Q: What surface of the target does the binder cover?

A: The target is the septation protein SpoVG from an unclassified Elusimicrobiota bacterium. The binder, a nanobody, covers several strands, their adjoining loops and part of a helix, a surface that mixes hydrophobic and charged side chains. All structures and binding outcomes here are computed, not measured.

Q: These are the sequences, each numbered sequentially, with no antibody numbering scheme.

Target: MEITEVRITPRPEEKLKAYVDITLDSCFVVHNIRIVKLEKGLRVFMPARKKEDGTYKEIAHPITSDFRKRLEEKILAAYETKSKEIA

Starting nanobody: DVQLVESGGGVVQPGGSLRLSCVASGYTDYILGMGWYRQAPGKEREKVAHINYDGDINYADSAKGRFTISRDESKNTVYLQMNSLRPEDTAAYYCRADEGFGNRHYWGQGTLVTVSS

Predicted starting complex, target first:
């Protein structure tokens, strides 16, 4: 499975740094991925719905460790490139 | 896997205060949120408070105005400050962590809170 496009939409917020869209195999899009600044660094969170009890449930996510690592690396690299363009 | 260890329980008089701590360890990079649940003898486990990774907080009605959840991200720790304690708050208090990538839940072993005169 190939990540064929990463689109970064930066946010002017202290913790939420960007929304991300990814395209898989040029035929499937995942919206509303978030890049969030935590004290230990940037983290990528998959789209989730808020349940009635206030907890989150991810609605789309990697199921293998290898794909998760590749996805995160590609997203964070794209974020770094985007940040340099608008700096 | 995520391991959770609660501490800070004890015996207090009505109107007293306690601060519970829950330390998460192991693979903590994808915790969606952490929270506190409690179970009194003969009752079902119920949510008390929950904080999501983005800082969104939810309280049970029984906790509003008396309990405060907070988080120290650098220590992977959540706290529950419990004020104005009442005998009906007597329960085992459990920490729960919600993990992404499969929507799994992890529980601690619990810490006992007893409120009695």

Each round mutates the baseline, the best design so far. The first tries Asp54Glu in CDR2. The aspartate forms a salt bridge with target Arg34, and both hydrogen-bonds to and rests against target Tyr56. Which way does predicted affinity shift?

A: Downward, so the baseline stays. Glutamate keeps the salt bridge and hydrogen bond and also reaches target Lys50, but no longer rests against Tyr56. The extra length may spoil a close fit.

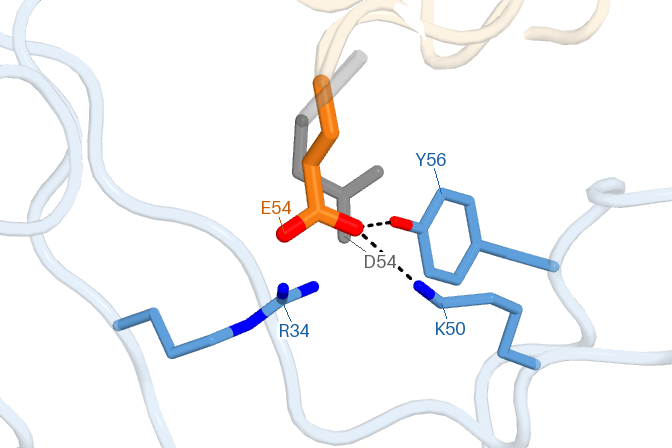
Asp54Glu near target Arg34, Lys50 and Tyr56, with the old side chain gray, the new one orange and target residues blue. In every panel, a dashed line is a polar contact in that particular model; the text counts only contacts that most of the models share.

Q: Tyr53, also in CDR2, lies against target Val36, Phe45 and Tyr56. Does Tyr53Asp give the target a stronger predicted partner?

A: No, a far weaker one, with no reliable placement on the target. A small charged group is probably a poor substitute for a ring on this hydrophobic patch.

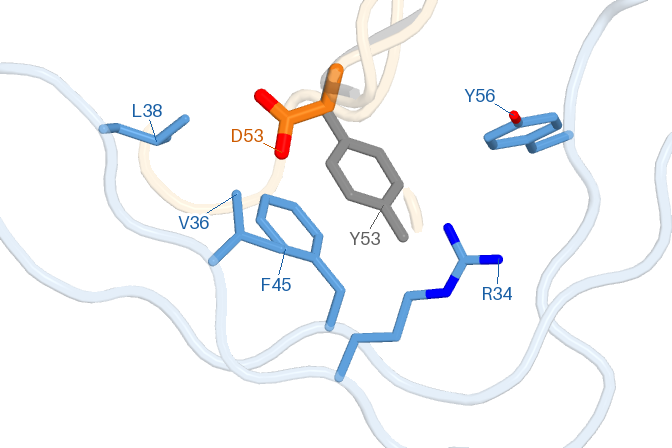
Tyr53Asp laid onto the baseline's pose, near target Val36, Phe45 and Tyr56.

Q: In CDR3, Phe101 contacts target Met46, Pro62 and Arg68, and its backbone hydrogen-bonds to target Glu58. Would Phe101Met be expected to outcompete the baseline?

A: Plausibly not; they look evenly matched, and phenylalanine stays. Methionine makes the same contacts, suggesting that a long hydrophobic side chain can serve here without being aromatic.

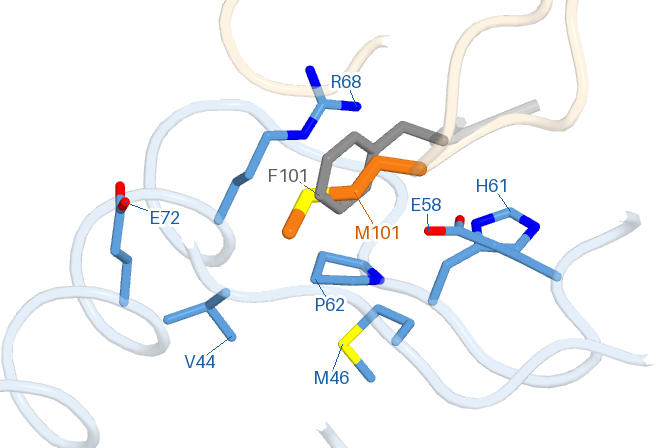
Phe101Met near target Met46, Glu58, Pro62 and Arg68.

Q: Next, Phe101Tyr alters that same ring, together with Asn52Arg. CDR2's Asn52 hydrogen-bonds to the backbone of target Gly54 and touches target Tyr56. Predicted gain, loss or wash?

A: A large loss, and the complex cannot be modelled with confidence. Arginine may be too long for the asparagine's place, or the added hydroxyl may be unwelcome. The pair leaves that open.

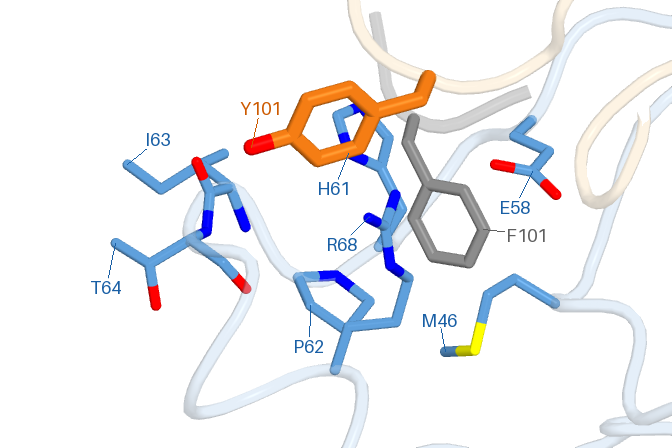
Phe101Tyr laid onto the baseline's pose, near target Met46, Pro62 and Arg68.

Q: Glu99 in CDR3 has no lasting contact with the target. What would you anticipate for binding with Glu99Lys?

A: A predicted improvement, and this becomes the baseline. Lysine makes no lasting contact either, but binder Thr28 gains a hydrogen bond to target Lys40, Tyr30 meets target Arg43, and the Gly102 backbone bonds to target Glu58. Binder Asn58 loses its bond to target Gly54. The effect seems indirect, perhaps through loop shape or overall charge.

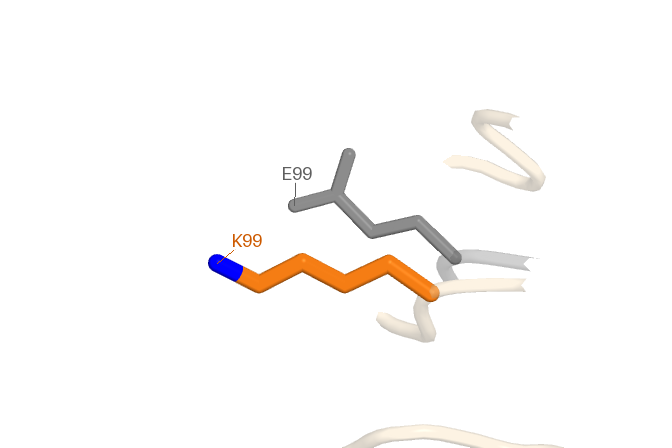
Glu99Lys, with no target residue close enough to be drawn.

Q: Now Asn52Met comes with Gly102Pro. The asparagine bonds to target Gly54, and the glycine to target Glu58. How does predicted affinity change?

A: It falls sharply. Met52 touches target Thr55 and Tyr56 but loses the hydrogen bond. Pro102, which has no backbone NH to donate, loses contact, and binder Phe101 gives up target Met46 and Glu58. Either mutation could be responsible.

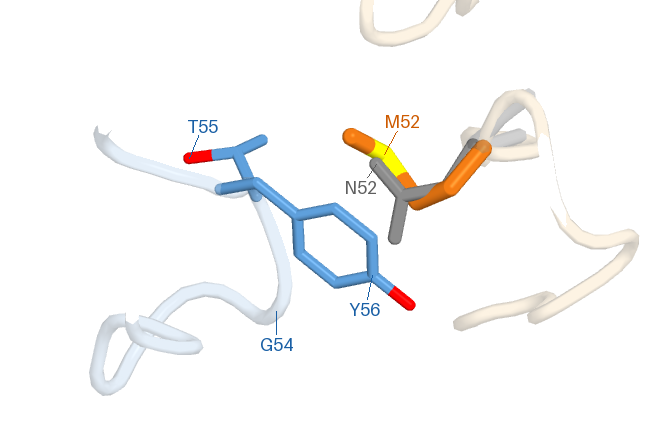
Asn52Met near target Gly54, Thr55 and Tyr56.

Q: CDR1's Leu32 sits against target Phe45 and Tyr56, while Phe101 now touches target Glu72 as well as its earlier partners. Which way do Leu32Tyr and Phe101Tyr together move predicted affinity?

A: Steeply downward. Tyr32 hydrogen-bonds to target Glu58 and the Met46 backbone, and Tyr101 to target Glu72 and the Val44 backbone. However, binder Asp54 loses its salt bridge to target Arg34. The larger side chains may unsettle the fit, so added hydrogen bonds need not mean a better interface.

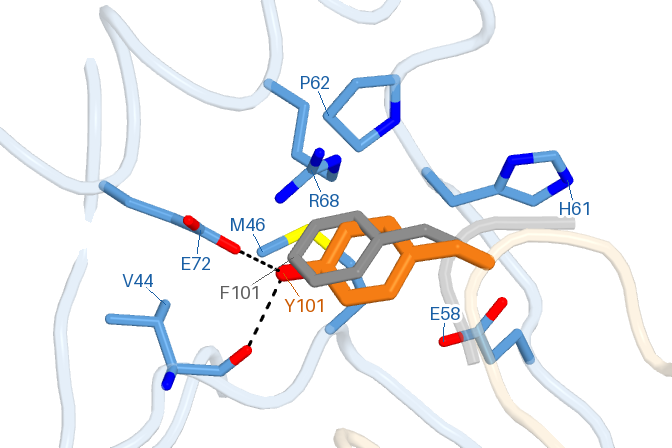
Phe101Tyr near target Val44, Met46, Arg68 and Glu72.

Q: Phe101Val, on its own, replaces the ring that spans target Met46, Pro62, Arg68 and Glu72. Is that a stronger partner in the prediction?

A: No, a weaker one. Valine keeps only Arg68, and the backbone bonds from binder positions 101 and 102 to target Glu58 disappear. It probably lacks the reach that phenylalanine and methionine share.

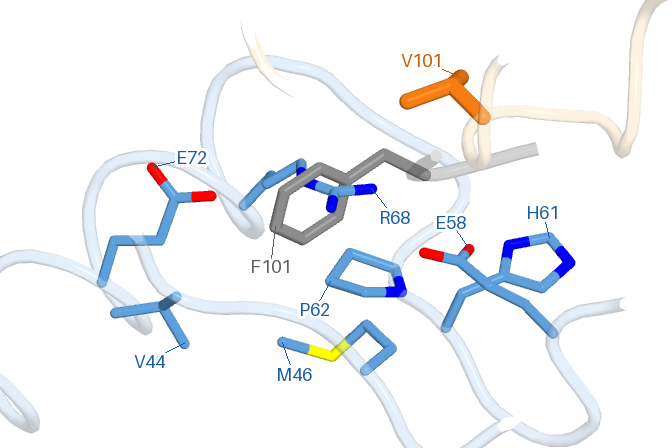
Phe101Val near target Met46, Glu58, Pro62 and Arg68.

Q: CDR2's Asp56 forms a salt bridge with target Lys50. CDR3's Asn103 touches target Lys57 and Glu58, bonding to the latter's backbone. Would Asp56Asn with Asn103Gln be expected to outcompete the baseline?

A: Plausibly not; they look level, so neither is kept. Asn56 still hydrogen-bonds to Lys50, while Gln103 has no persistent contact. Unless the effects cancel, neither the charge at 56 nor the contacts at 103 seem essential.

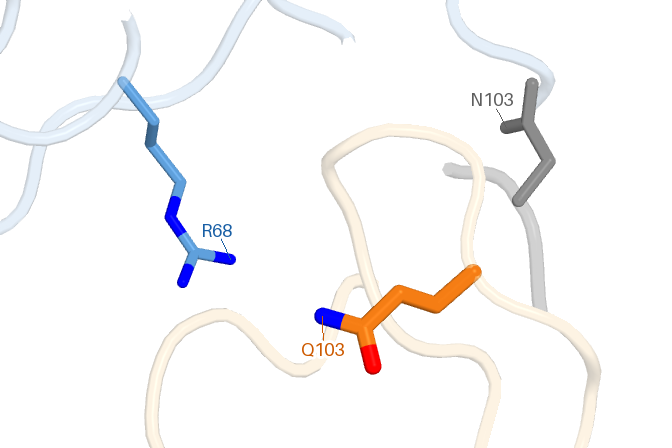
Asn103Gln near target Arg68, with the old binder laid onto the new pose.

Q: Gly100 in CDR3 only grazes target Glu58. Is Gly100Ala a predicted gain, loss or wash?

A: A gain, and it joins the baseline. Alanine also just brushes Glu58, but binder Tyr30 now meets target Phe45 and bonds to the Val44 backbone, and binder Asn58 recovers its bond to target Gly54. Alanine allows fewer backbone shapes than glycine, which may steady the loop.

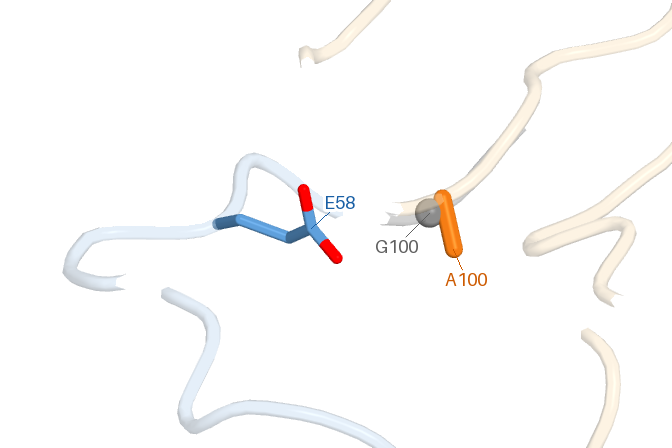
Gly100Ala beside target Glu58.

Q: What would you anticipate if that alanine, with its faint contact to target Glu58, is mutated again as Ala100Arg?

A: A predicted decline, so alanine stays. Arginine forms a salt bridge with target Glu72, lies against Phe45 and bonds to the Val44 backbone, but approaches the positive Arg43. Binder Tyr30 loses its Arg43 contact and Val44 bond. Charge repulsion and competition with Tyr30 are both plausible costs.

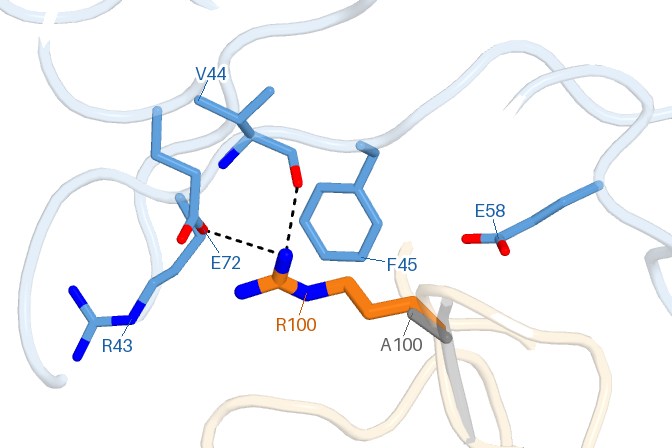
Ala100Arg near target Arg43, Val44, Phe45 and Glu72.

Q: Binder Asn58 in CDR2 touches target Gly54 and bonds to its backbone, while Arg104 in CDR3 makes no regular contact. What happens to predicted affinity with Asn58Tyr and Arg104Pro?

A: It rises, and both are carried forward. Tyr58 gives up the hydrogen bond but lies across target Asp53 and Gly54, and binder Asp56 settles against target Lys50. Pro104 stays off the target. The ring may cover that target loop better, or proline may stiffen CDR3; their contributions cannot be separated.

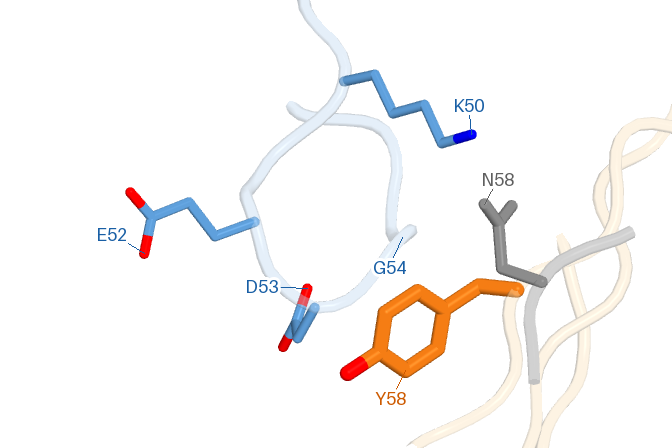
Asn58Tyr near target Lys50, Asp53 and Gly54.

Q: Tyr30 in CDR1 contacts target Arg43, Val44, Phe45 and Glu72, hydrogen-bonding to Glu72 and the Val44 backbone. In which direction does Tyr30Ser shift predicted affinity?

A: Downward. Serine offers only a hydrogen bond to target Arg68. It keeps a hydroxyl, but apparently cannot replace the ring that covers this surface and holds the hydroxyl within reach of its partners.

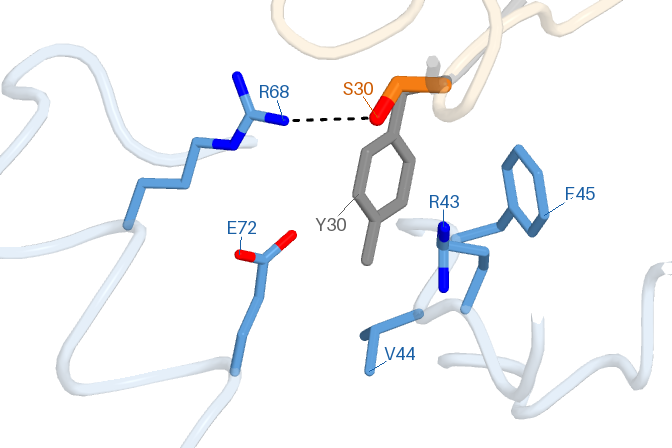
Tyr30Ser near target Arg43, Val44, Phe45, Arg68 and Glu72.

Q: Tyr30Ser is now paired with His50Ser, which replaces a CDR2 residue resting on target Thr55. Is the predicted partner stronger than the baseline?

A: No, much weaker. Ser30 only skims target Phe45 and Glu72, and Ser50 leaves Thr55 for a faint contact with target Asp53. The drop exceeds that of Tyr30Ser alone, suggesting that the histidine contributes too.

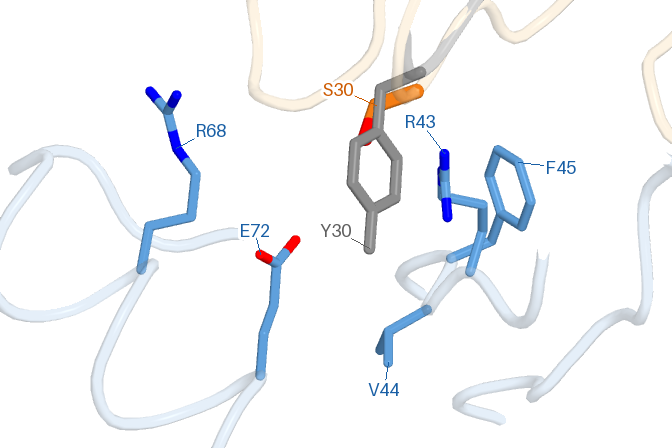
Tyr30Ser near target Arg43, Phe45 and Glu72.

Q: Binder Asp54 still engages target Arg34 and Tyr56, and CDR3's Asp98 hardly reaches target Thr55. Would Asp54Met with Asp98Tyr be expected to outcompete the baseline?

A: No, plausibly it would lose. Tyr98 lies against target Thr55 and Tyr56 and bonds to the Tyr56 backbone, while Met54 touches only target Val36. Losing the aspartate's polar contacts may outweigh the additions, though neither mutation is tested alone.

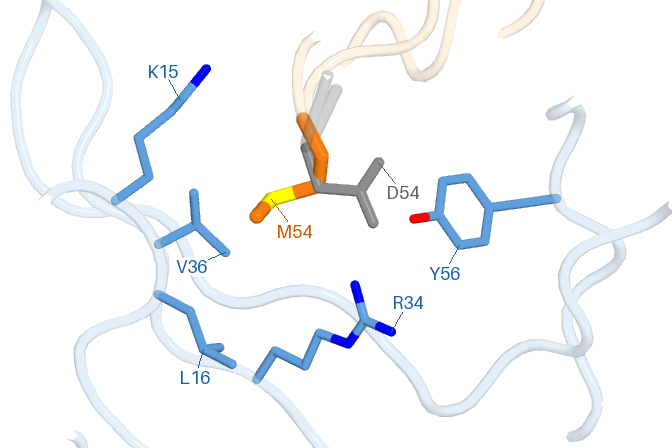
Asp54Met near target Arg34, Val36 and Tyr56.

Q: Tyr30Val replaces the ring lying between target Arg43 and Glu72, and Asp54Tyr replaces the partner of target Arg34. Predicted gain, loss or wash?

A: A heavy loss, with no trustworthy binding arrangement to inspect. Removing both an aromatic contact and a salt bridge probably leaves too little to orient the nanobody.

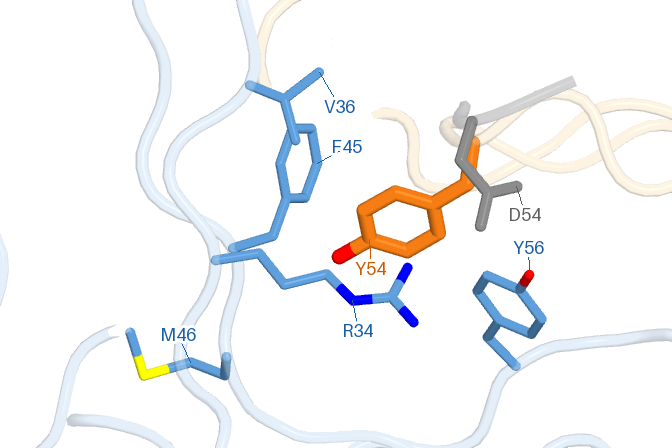
Asp54Tyr laid onto the baseline's pose, near target Arg34, Val36 and Tyr56.

Q: What would you anticipate from Asp54Leu with Gly102Tyr? The aspartate holds target Arg34 and Tyr56, and the glycine backbone bonds to target Glu58.

A: A large predicted decline. Leu54 contacts only target Val36. Tyr102 reaches target His61 and Ile63 but loses the Glu58 bond, and binder Asn52 loses its bond to target Gly54. The new hydrophobic contacts seem not to repay the lost polar ones, though the blame cannot be divided.

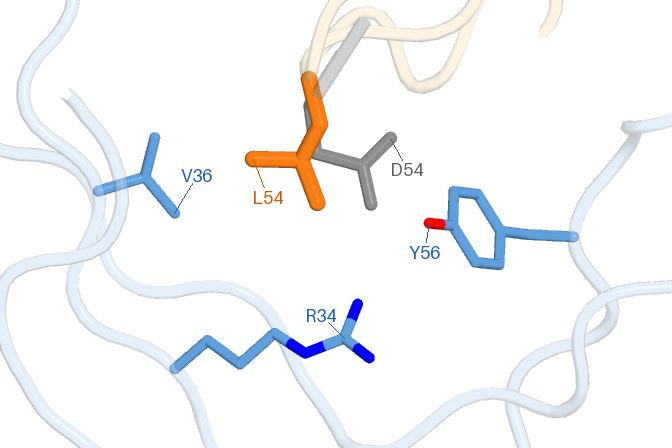
Asp54Leu near target Arg34, Val36 and Tyr56.

Q: Which design comes out best overall?

A: The one carrying Asn58Tyr, Glu99Lys, Gly100Ala and Arg104Pro. Its interface is modelled with confidence, and it is predicted to bind far better than the starting nanobody.

Final nanobody: DVQLVESGGGVVQPGGSLRLSCVASGYTDYILGMGWYRQAPGKEREKVAHINYDGDIYYADSAKGRFTISRDESKNTVYLQMNSLRPEDTAAYYCRADKAFGNPHYWGQGTLVTVSS

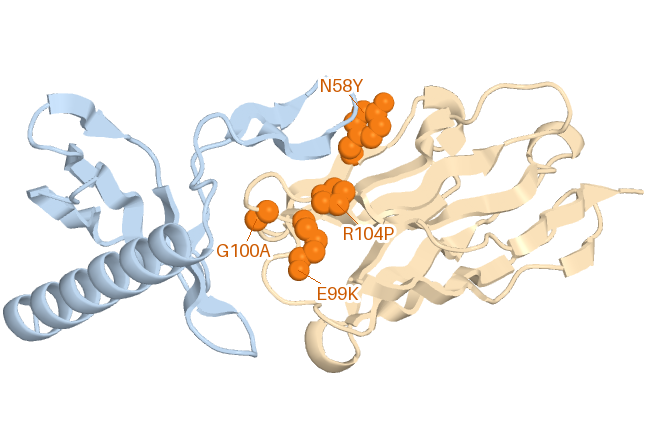
The final complex, with the target pale blue, the binder pale orange and side chains that differ from the start as orange spheres.

Q: What does this target want from a binder?

A: The predictions favor tyrosines at binder positions 30 and 53, on the strand surface around target Phe45. They favor a long hydrophobic side chain at 101, phenylalanine or methionine, reaching target Met46, Pro62 and Arg68. At 54 they prefer aspartate, facing target Arg34 and Tyr56, even over glutamate.

With less certainty, because these were changed only in pairs, they favor keeping Leu32, His50, Asn52 and Gly102, and adopting Tyr58 with Pro104. Lys99 and Ala100 appear to help indirectly, so CDR3 positions with little or no target contact deserve attention.

They disfavor short side chains at 30, 53 and 101, arginine at 100 beside target Arg43, and bulky substitutions that add contacts at the expense of those already holding the interface together.